A tyrosine in a loop, just after a histidine and a proline, is the landmark of this site. It belongs to our target, a peptidyl-prolyl cis-trans isomerase from Marispirochaeta, or possibly one domain of it. The binder is an antibody Fv. Every structure here is a computed model, and every binding outcome is a prediction drawn from such models.

Target sequence: MKIAQDTVVFIDYILNDGDGNLLEKSDREENFAYLHGYGQLPTKLEEALEGKEAGARVQVSLSPEEGFGDRDEKQIISVPRDRFPEDEEIVNGLQVEAETDHGHQVFTIIDIQDNTVTLDGNHPYAGVDLDFDVTVAQVRAATEEELDHGHVHTGDHHH

Starting Fv: VH: QVQLVQSGAEVKKPGSSVKVSCKASGYTSTFGILHWVRQAPGQGLEWMGVIIPILGITDYNQRFKGRVTITADESTSTAYMELSSLRSEDTAVYYCARVHLILEVIDYWGQGTLVTVSS VL: DIVMTQTPLSLSVTPGQPASISCRSSRSPLKSVGNTYAHWYLQKPGQSPQLLIYKTSNQYIGVPDRFSGSGSGTDFTLKISRVEAEDVGVYYCSQLLWTLATFGQGTKLEIK

Modelled complex:
Amino acid sequence: MKIAQDTVVFIDYILNDGDGNLLEKSDREENFAYLHGYGQLPTKLEEALEGKEAGARVQVSLSPEEGFGDRDEKQIISVPRDRFPEDEEIVNGLQVEAETDHGHQVFTIIDIQDNTVTLDGNHPYAGVDLDFDVTVAQVRAATEEELDHGHVHTGDHHH
Amino acid sequence: QVQLVQSGAEVKKPGSSVKVSCKASGYTSTFGILHWVRQAPGQGLEWMGVIIPILGITDYNQRFKGRVTITADESTSTAYMELSSLRSEDTAVYYCARVHLILEVIDYWGQGTLVTVSS
Amino acid sequence: DIVMTQTPLSLSVTPGQPASISCRSSRSPLKSVGNTYAHWYLQKPGQSPQLLIYKTSNQYIGVPDRFSGSGSGTDFTLKISRVEAEDVGVYYCSQLLWTLATFGQGTKLEIK
């Protein structure tokens, strides 16, 4: 069976960044499964899997825009140093929560000057290239229940 | 199966330090995003901090105020949480927990490490 | 400073009956990301927490269909359509804001 809309696809994958550092991999004993055609994977990866069959190996690289997002310079803000408690040591890499016009947001401290602290509100992996190496383990049609619920049922069967 | 295997239970005196290890199974040499969470007897889950080794990021719950240090050794696929100046209220089970990057959720927890602080 | 408030803190349920747990986040939704999510865990006696529901309504692999999640904004709900004896434990709601994790106080579910 070929991967298409309304198929359940079991994959084994390795995810690296653009420098070859391992970010994540699937468990060989418990394949990762997804419902194809519903955006449960990054768009470019889902498109590359379309029409493939069990045993196929697919390698896909995602730019930051296609992955966790480009770095957005508007998410980098400066605040006065005195916004931080005097008795608290602050360092680069520390995450802080701040009230913004859009509610609470988590920021990472990226620079500390005498009177100014620079905060970064981007996703931690914003700007990171992603390299997927995927092997298709199994493809089957989704059941009516899986389509109705919008997710895969891997342990939900009678006998 | 993904395994997070933590070091064994420890009994510590007040004022000492403890260093709990968390080793990822398989052939990976890096963690994506790893959290540390503790649970005192009969209590809920308390977030302690996070490490993202590839990005050089650590962050800590301010309630611990410089007593906690989280590190990782990529060559052994092992992360460590060290808690200093131990008090009796630090008696808890300490968990490491990983983030599944595609699902964007903590999906797997280590078995937990009981640390007992008593005189 | 993000607080997750669960209601109720304790449930006693007859087997086969439904159960519902509410969770409210103090954090306002971030418009730049578009979505706010809650996750649900079960900690059975003597065990580590196990993921049940992620991103508000998605069942984790191997989780029975009787567990469902819903909600939006700051208000989230976990439902068990028919409680079974194996469902005993403490249920936690959680948010993962990038690399910051928060947990509700827990809801203890018991069979009466």

Numbering runs sequentially along each chain. Binder residues are marked VH or VL, and all others belong to the target. The landmark tyrosine is Y125, against which VH I33, I54, L55 and L101 initially pack. The starting Fv is our first running best.

## Mutant 1: VL position 98

The VL W98H mutant is scored against the running best, and its predicted binding is equivalent. In CDR-L3, histidine packs on target H123 and P124, as tryptophan does. The pose shifts, and VH Y27 picks up K25. In this setting the smaller ring seems sufficient, but the mutation is not kept.

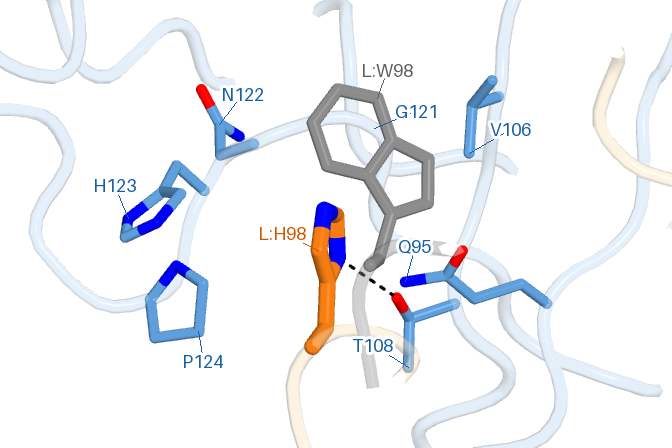
VL W98H near target H123 and P124, with the old side chain gray, the new one orange and target residues blue. Dashes in these pictures mark polar contacts in a single prediction; some don't hold up in repeat predictions, and the text doesn't count them.

## Mutant 2: VL position 59

For VL Q59N, predicted affinity stays level. This CDR-L2 amide becomes one carbon shorter yet still rests on target H151 in a shifted pose, so its exact length appears unimportant. Glutamine stays.

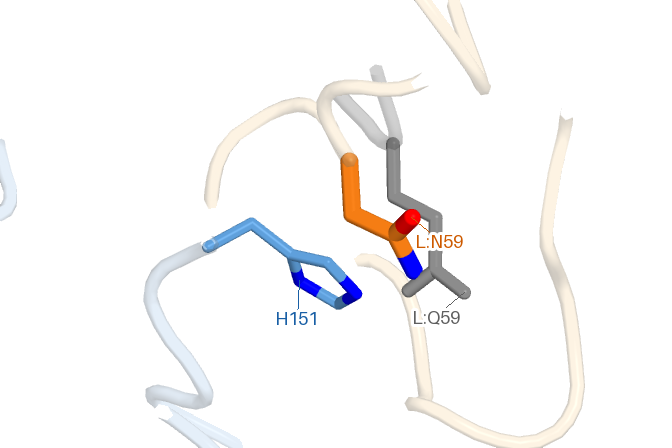
VL Q59N beside target H151.

## Mutant 3: VH position 26

In silico, the affinity of VH G26I is on par with the running best. The CDR-H1 glycine has no stable target contact, and isoleucine only grazes K25, probably burying too little surface to matter. Glycine stays.

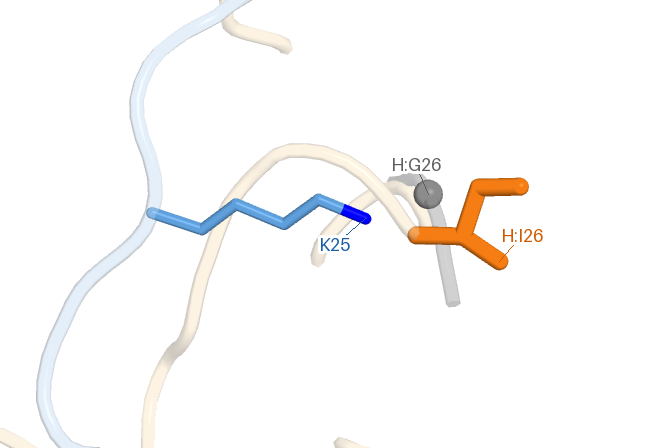
VH G26I beside target K25.

## Mutant 4: VH position 102

Scored against the running best, VH I102P is predicted to bind far worse. The CDR-H3 isoleucine packs on target Y13, whereas the mutant cannot be placed reliably. Proline restricts the backbone and removes its NH, either of which could upset this loop. The mutation is dropped.

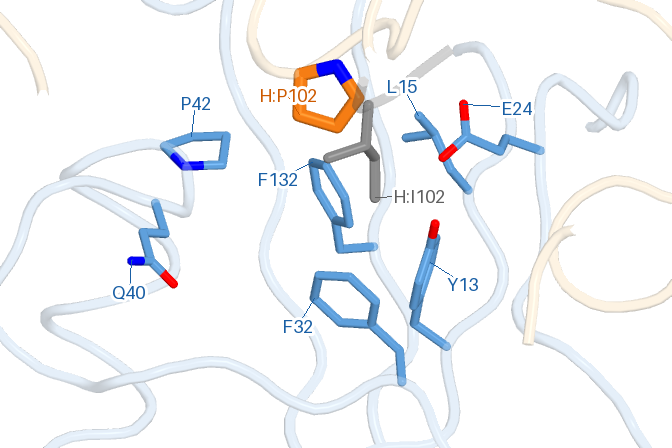
VH I102P among target Y13, E24, F32 and F132.

## Mutant 5: VH position 59

For VH D59L, predicted affinity is about unchanged. The CDR-H2 aspartate packs on target Q95 and hydrogen-bonds to its backbone. Leucine cannot make that bond and, in a shifted pose, lies against N92 and G93, while VH Y27 gains K25. The exchanges seem to cancel, and aspartate stays.

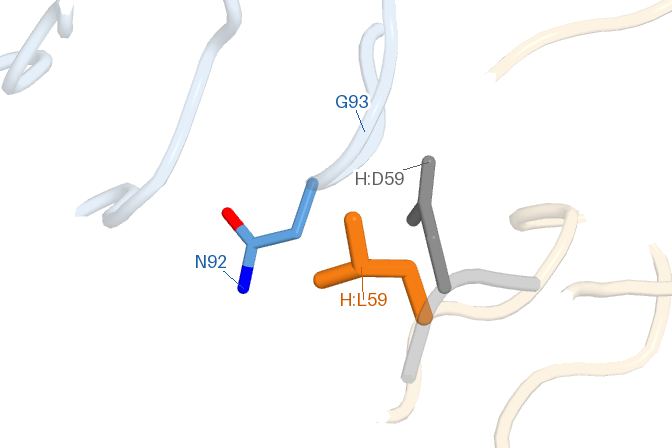
VH D59L near target N92 and G93, with the old binder laid onto the new pose.

## Mutant 6: VH 58 and 104, VL 29

In silico, the affinity of VH T58I/VH E104M/VL P29L declines relative to the running best. Beforehand, VH T58 brushes target G93 and L94, VH E104 brushes F68 and H123, and VL P29 has no lasting contact. The mutant's pose is uncertain, so contacts cannot explain the loss or assign it to one mutation. None is kept.

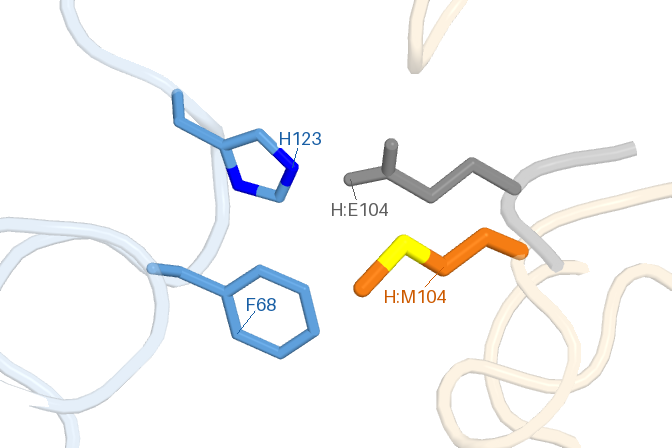
VH E104M near target F68 and H123, with the mutant laid onto the earlier design's pose.

## Mutant 7: VH position 58

The VH T58Y mutant is predicted to bind far better than the running best. Where threonine only skims target G93 and L94, tyrosine packs on both and on V91, and its backbone hydrogen-bonds with the backbones of G93 and Q95. Neighbouring VH I57 gains Q95, T108 and P124.

The broad ring plausibly covers this nonpolar patch and seats CDR-H2 along the target strand, outweighing lost hydrogen bonds from VH D59 to Q95 and VL D1 to E97. This becomes the running best.

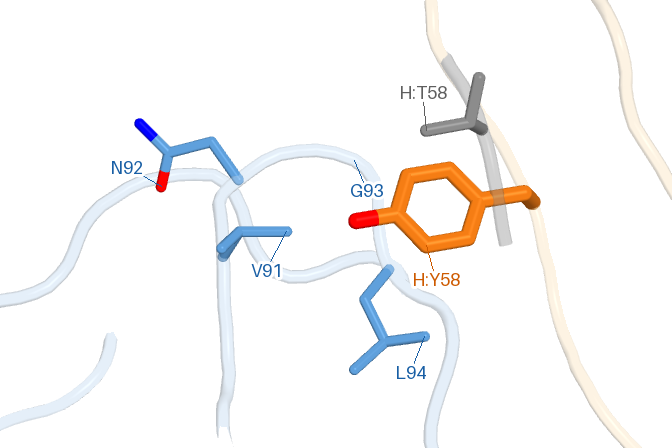
VH T58Y beside target V91, G93 and L94.

## Mutant 8: VL position 60

For VL Y60L, predicted affinity rises. Neither side chain at this CDR-L2 position makes steady contact with the target. Elsewhere, VL D65 gains packing on H149, while VH H100 loses its hydrogen bond and packing with E24. These changes do not explain the gain, which may be indirect. The mutation is carried forward.

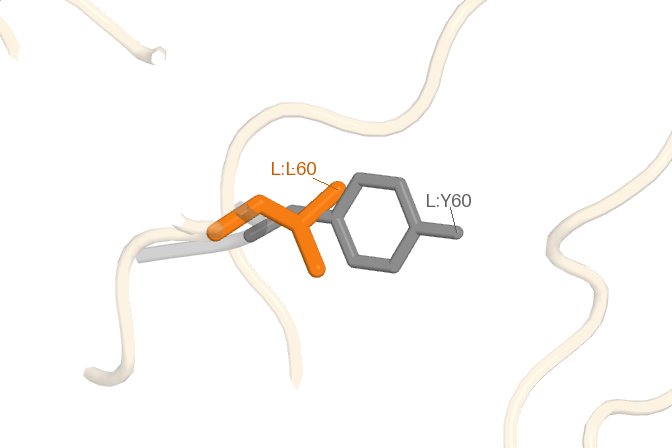
VL Y60L, with the old binder laid onto the new pose and no target residue close enough to draw.

## Mutant 9: VH 55 and 102, VL 61

In silico, the affinity of VH L55Y/VH I102L/VL I61K improves over the running best. At VH 55, tyrosine gives up target P124, keeps Y125 and adds a hydrogen bond to D17, which leucine's side chain cannot make. At VH 102, leucine keeps Y13 and F132, adding F32 and a backbone hydrogen bond to E24. VL 61 moves from A33 to T154 as the pose shifts.

Both the added polar bonds and the fuller contact with aromatic rings could help, but no single mutation can take the credit. All three join the running best.

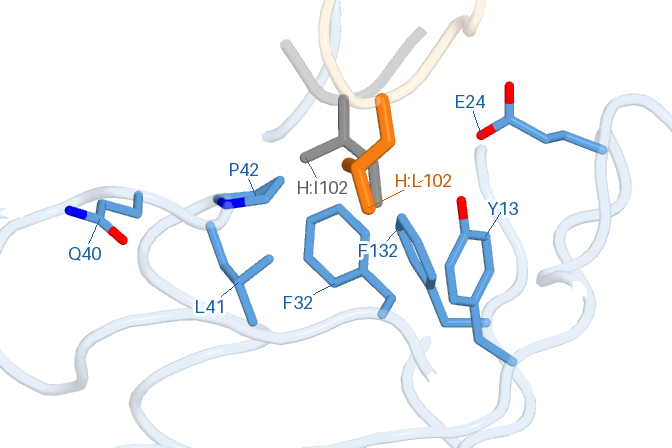
VH I102L among target Y13, E24, F32 and F132.

## Mutant 10: VH 27, 32 and 102

Against the running best, VH Y27R/G32R/L102Y is predicted to bind far worse. VH Y27 packs along target K25, S26 and D27, whereas arginine only grazes K25. VH R32 turns glycine's faint contacts into packing on L23 and E24 and a hydrogen bond to the L23 backbone. VH Y102 leaves Y13, F32, F132 and the E24 bond for L41 and P42.

The pose shifts, and VL W98 loses F68. Tyrosine may be too large for leucine's niche, although the three effects cannot be separated. All are dropped.

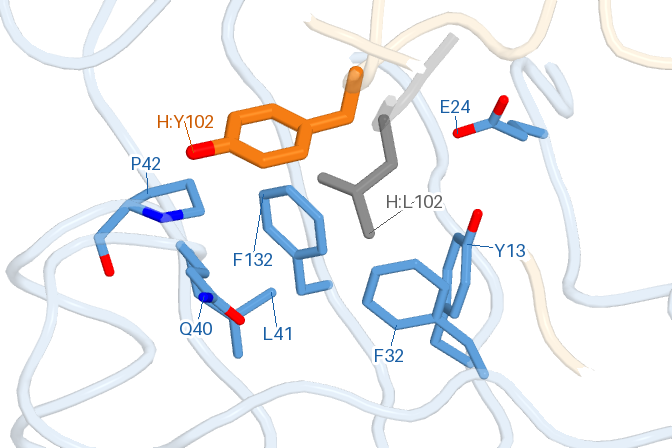
VH L102Y among target Y13, F32, L41, P42 and F132.

## Mutant 11: VH position 57

For VH I57L, predicted affinity falls steeply. This CDR-H2 residue keeps target P124 but trades Q95 for G93 and T108. Despite some gains elsewhere, VL L30, K31 and W98 lose H104, Q105 and F68 respectively. The two side chains are isomers, so shape is the likely issue: isoleucine's branch near the backbone may suit the strand pairing next door. Isoleucine stays.

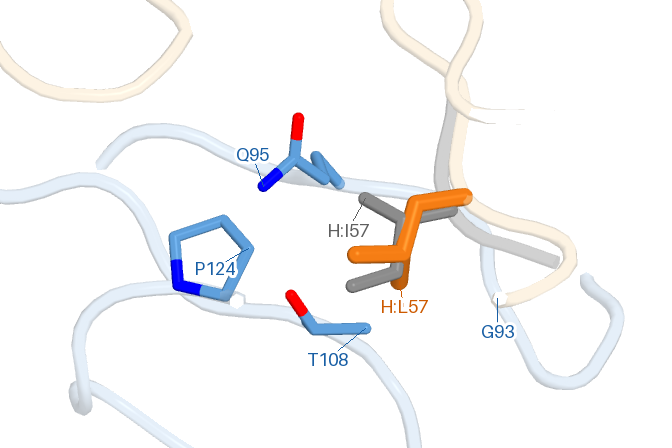
VH I57L among target G93, Q95, T108 and P124.

## Mutant 12: VL position 61

In silico, VL K61L is on par with the running best in affinity. Lysine rests on target T154, whereas leucine finds F10. Nearby, VL N58 gains a hydrogen bond to Q40, and VL Q59 swaps H151 for H149. This edge seems adaptable, with no evident need for a positive charge. Lysine is retained.

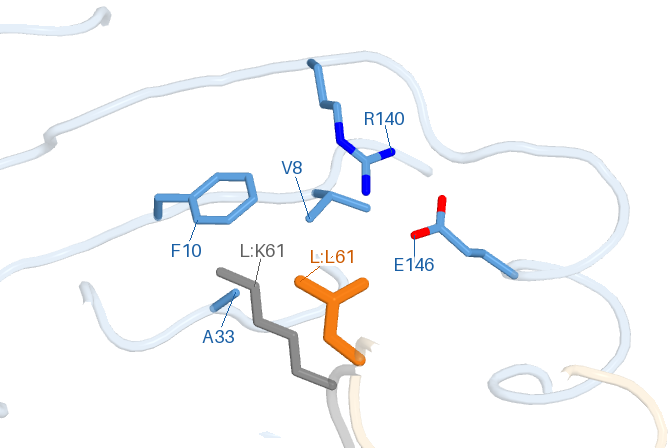
VL K61L near target V8, F10 and A33, with the old binder laid onto the new pose.

## Mutant 13: VH position 58

The VH Y58M mutant is predicted to bind far worse than the running best. Methionine preserves the backbone bonds to target G93 and Q95 and the packing on G93 and L94, but loses V91. VH Y27 also loses S26 and D27, and VL W98 loses F68. Backbone pairing alone therefore seems insufficient, and a flexible chain a poor substitute for the ring. Tyrosine stays.

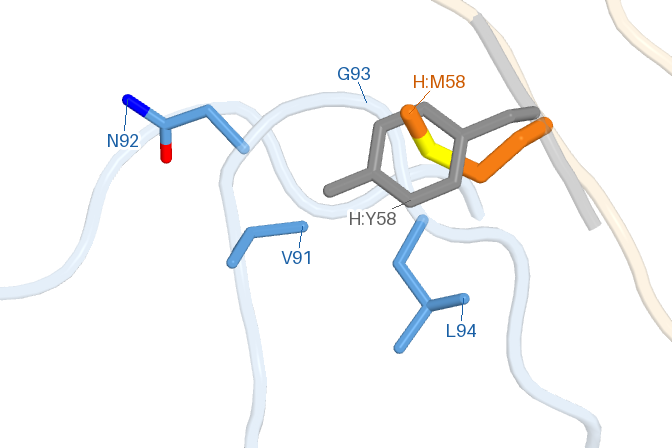
VH Y58M beside target V91, G93 and L94.

## Mutant 14: VH 52, 59 and 102

For VH I52N/D59Q/L102V, predicted affinity drops sharply. VH N52 replaces packing on target P124 and Y125 with a hydrogen bond to Y125. VH Q59 keeps Q95 and adds a bond to E97. The shorter VH V102 retains Y13, F132 and the E24 bond but misses F32, while VL W98 loses F68 and Y125. The new hydrogen bonds apparently cannot repay the lost packing, though no one mutation can be blamed. None is kept.

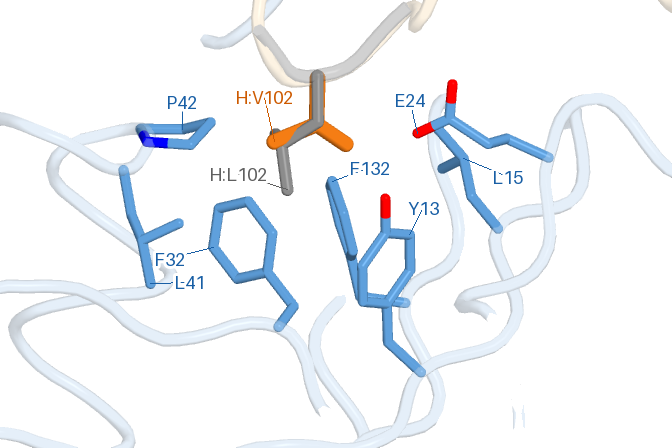
VH L102V among target Y13, E24, F32 and F132.

## Mutant 15: VL position 98

In silico, the affinity of VL W98H falls far below that of the running best. Tryptophan now spans target F68, H123, P124 and Y125, while histidine reaches only H123. VL T99 also loses its packing on Q95. The same mutation is neutral in mutant 1, where tryptophan covers only H123 and P124, so the large ring seems to matter once it has more surface to cover. Tryptophan stays.

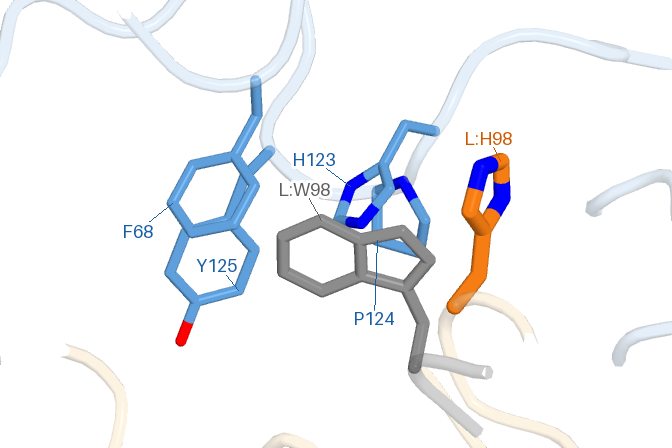
VL W98H among target F68, H123, P124 and Y125.

## What the target asks of a binder

The best design overall is mutant 9, carrying VH L55Y/T58Y/I102L and VL Y60L/I61K. It has a confidently modelled interface and is predicted to bind far better than the starting Fv.

Final Fv: VH: QVQLVQSGAEVKKPGSSVKVSCKASGYTSTFGILHWVRQAPGQGLEWMGVIIPIYGIYDYNQRFKGRVTITADESTSTAYMELSSLRSEDTAVYYCARVHLLLEVIDYWGQGTLVTVSS VL: DIVMTQTPLSLSVTPGQPASISCRSSRSPLKSVGNTYAHWYLQKPGQSPQLLIYKTSNQLKGVPDRFSGSGSGTDFTLKISRVEAEDVGVYYCSQLLWTLATFGQGTKLEIK

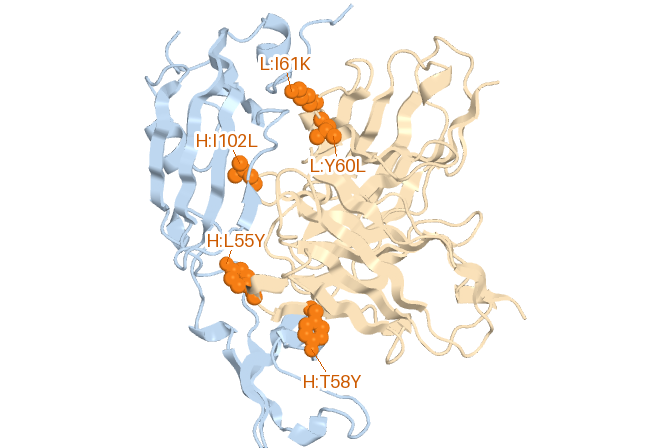
The whole final complex, with the target pale blue, the binder pale orange and side chains that differ from the start as orange spheres.

The predictions favor close packing on three patches. Along target V91 to Q95, they favor tyrosine at VH 58, its backbone paired with the target's and isoleucine beside it at VH 57. Around F68 and H123 to Y125, they favor tryptophan at VL 98, supported by VH I52, Y55 and L101. Among Y13, F32 and F132, they favor a medium aliphatic side chain such as leucine at VH 102. The evidence for VH 52, VH 55 and that leucine comes only from combined mutations.

VH 26, VH 59, VL 59 and VL 61 tolerate the single substitutions tried. The models argue against proline at VH 102, leucine at VH 57, methionine at VH 58 and a smaller ring at VL 98 once that position is fully engaged. More tentatively, they warn against tyrosine or valine at VH 102, and against trading nonpolar packing for extra hydrogen bonds.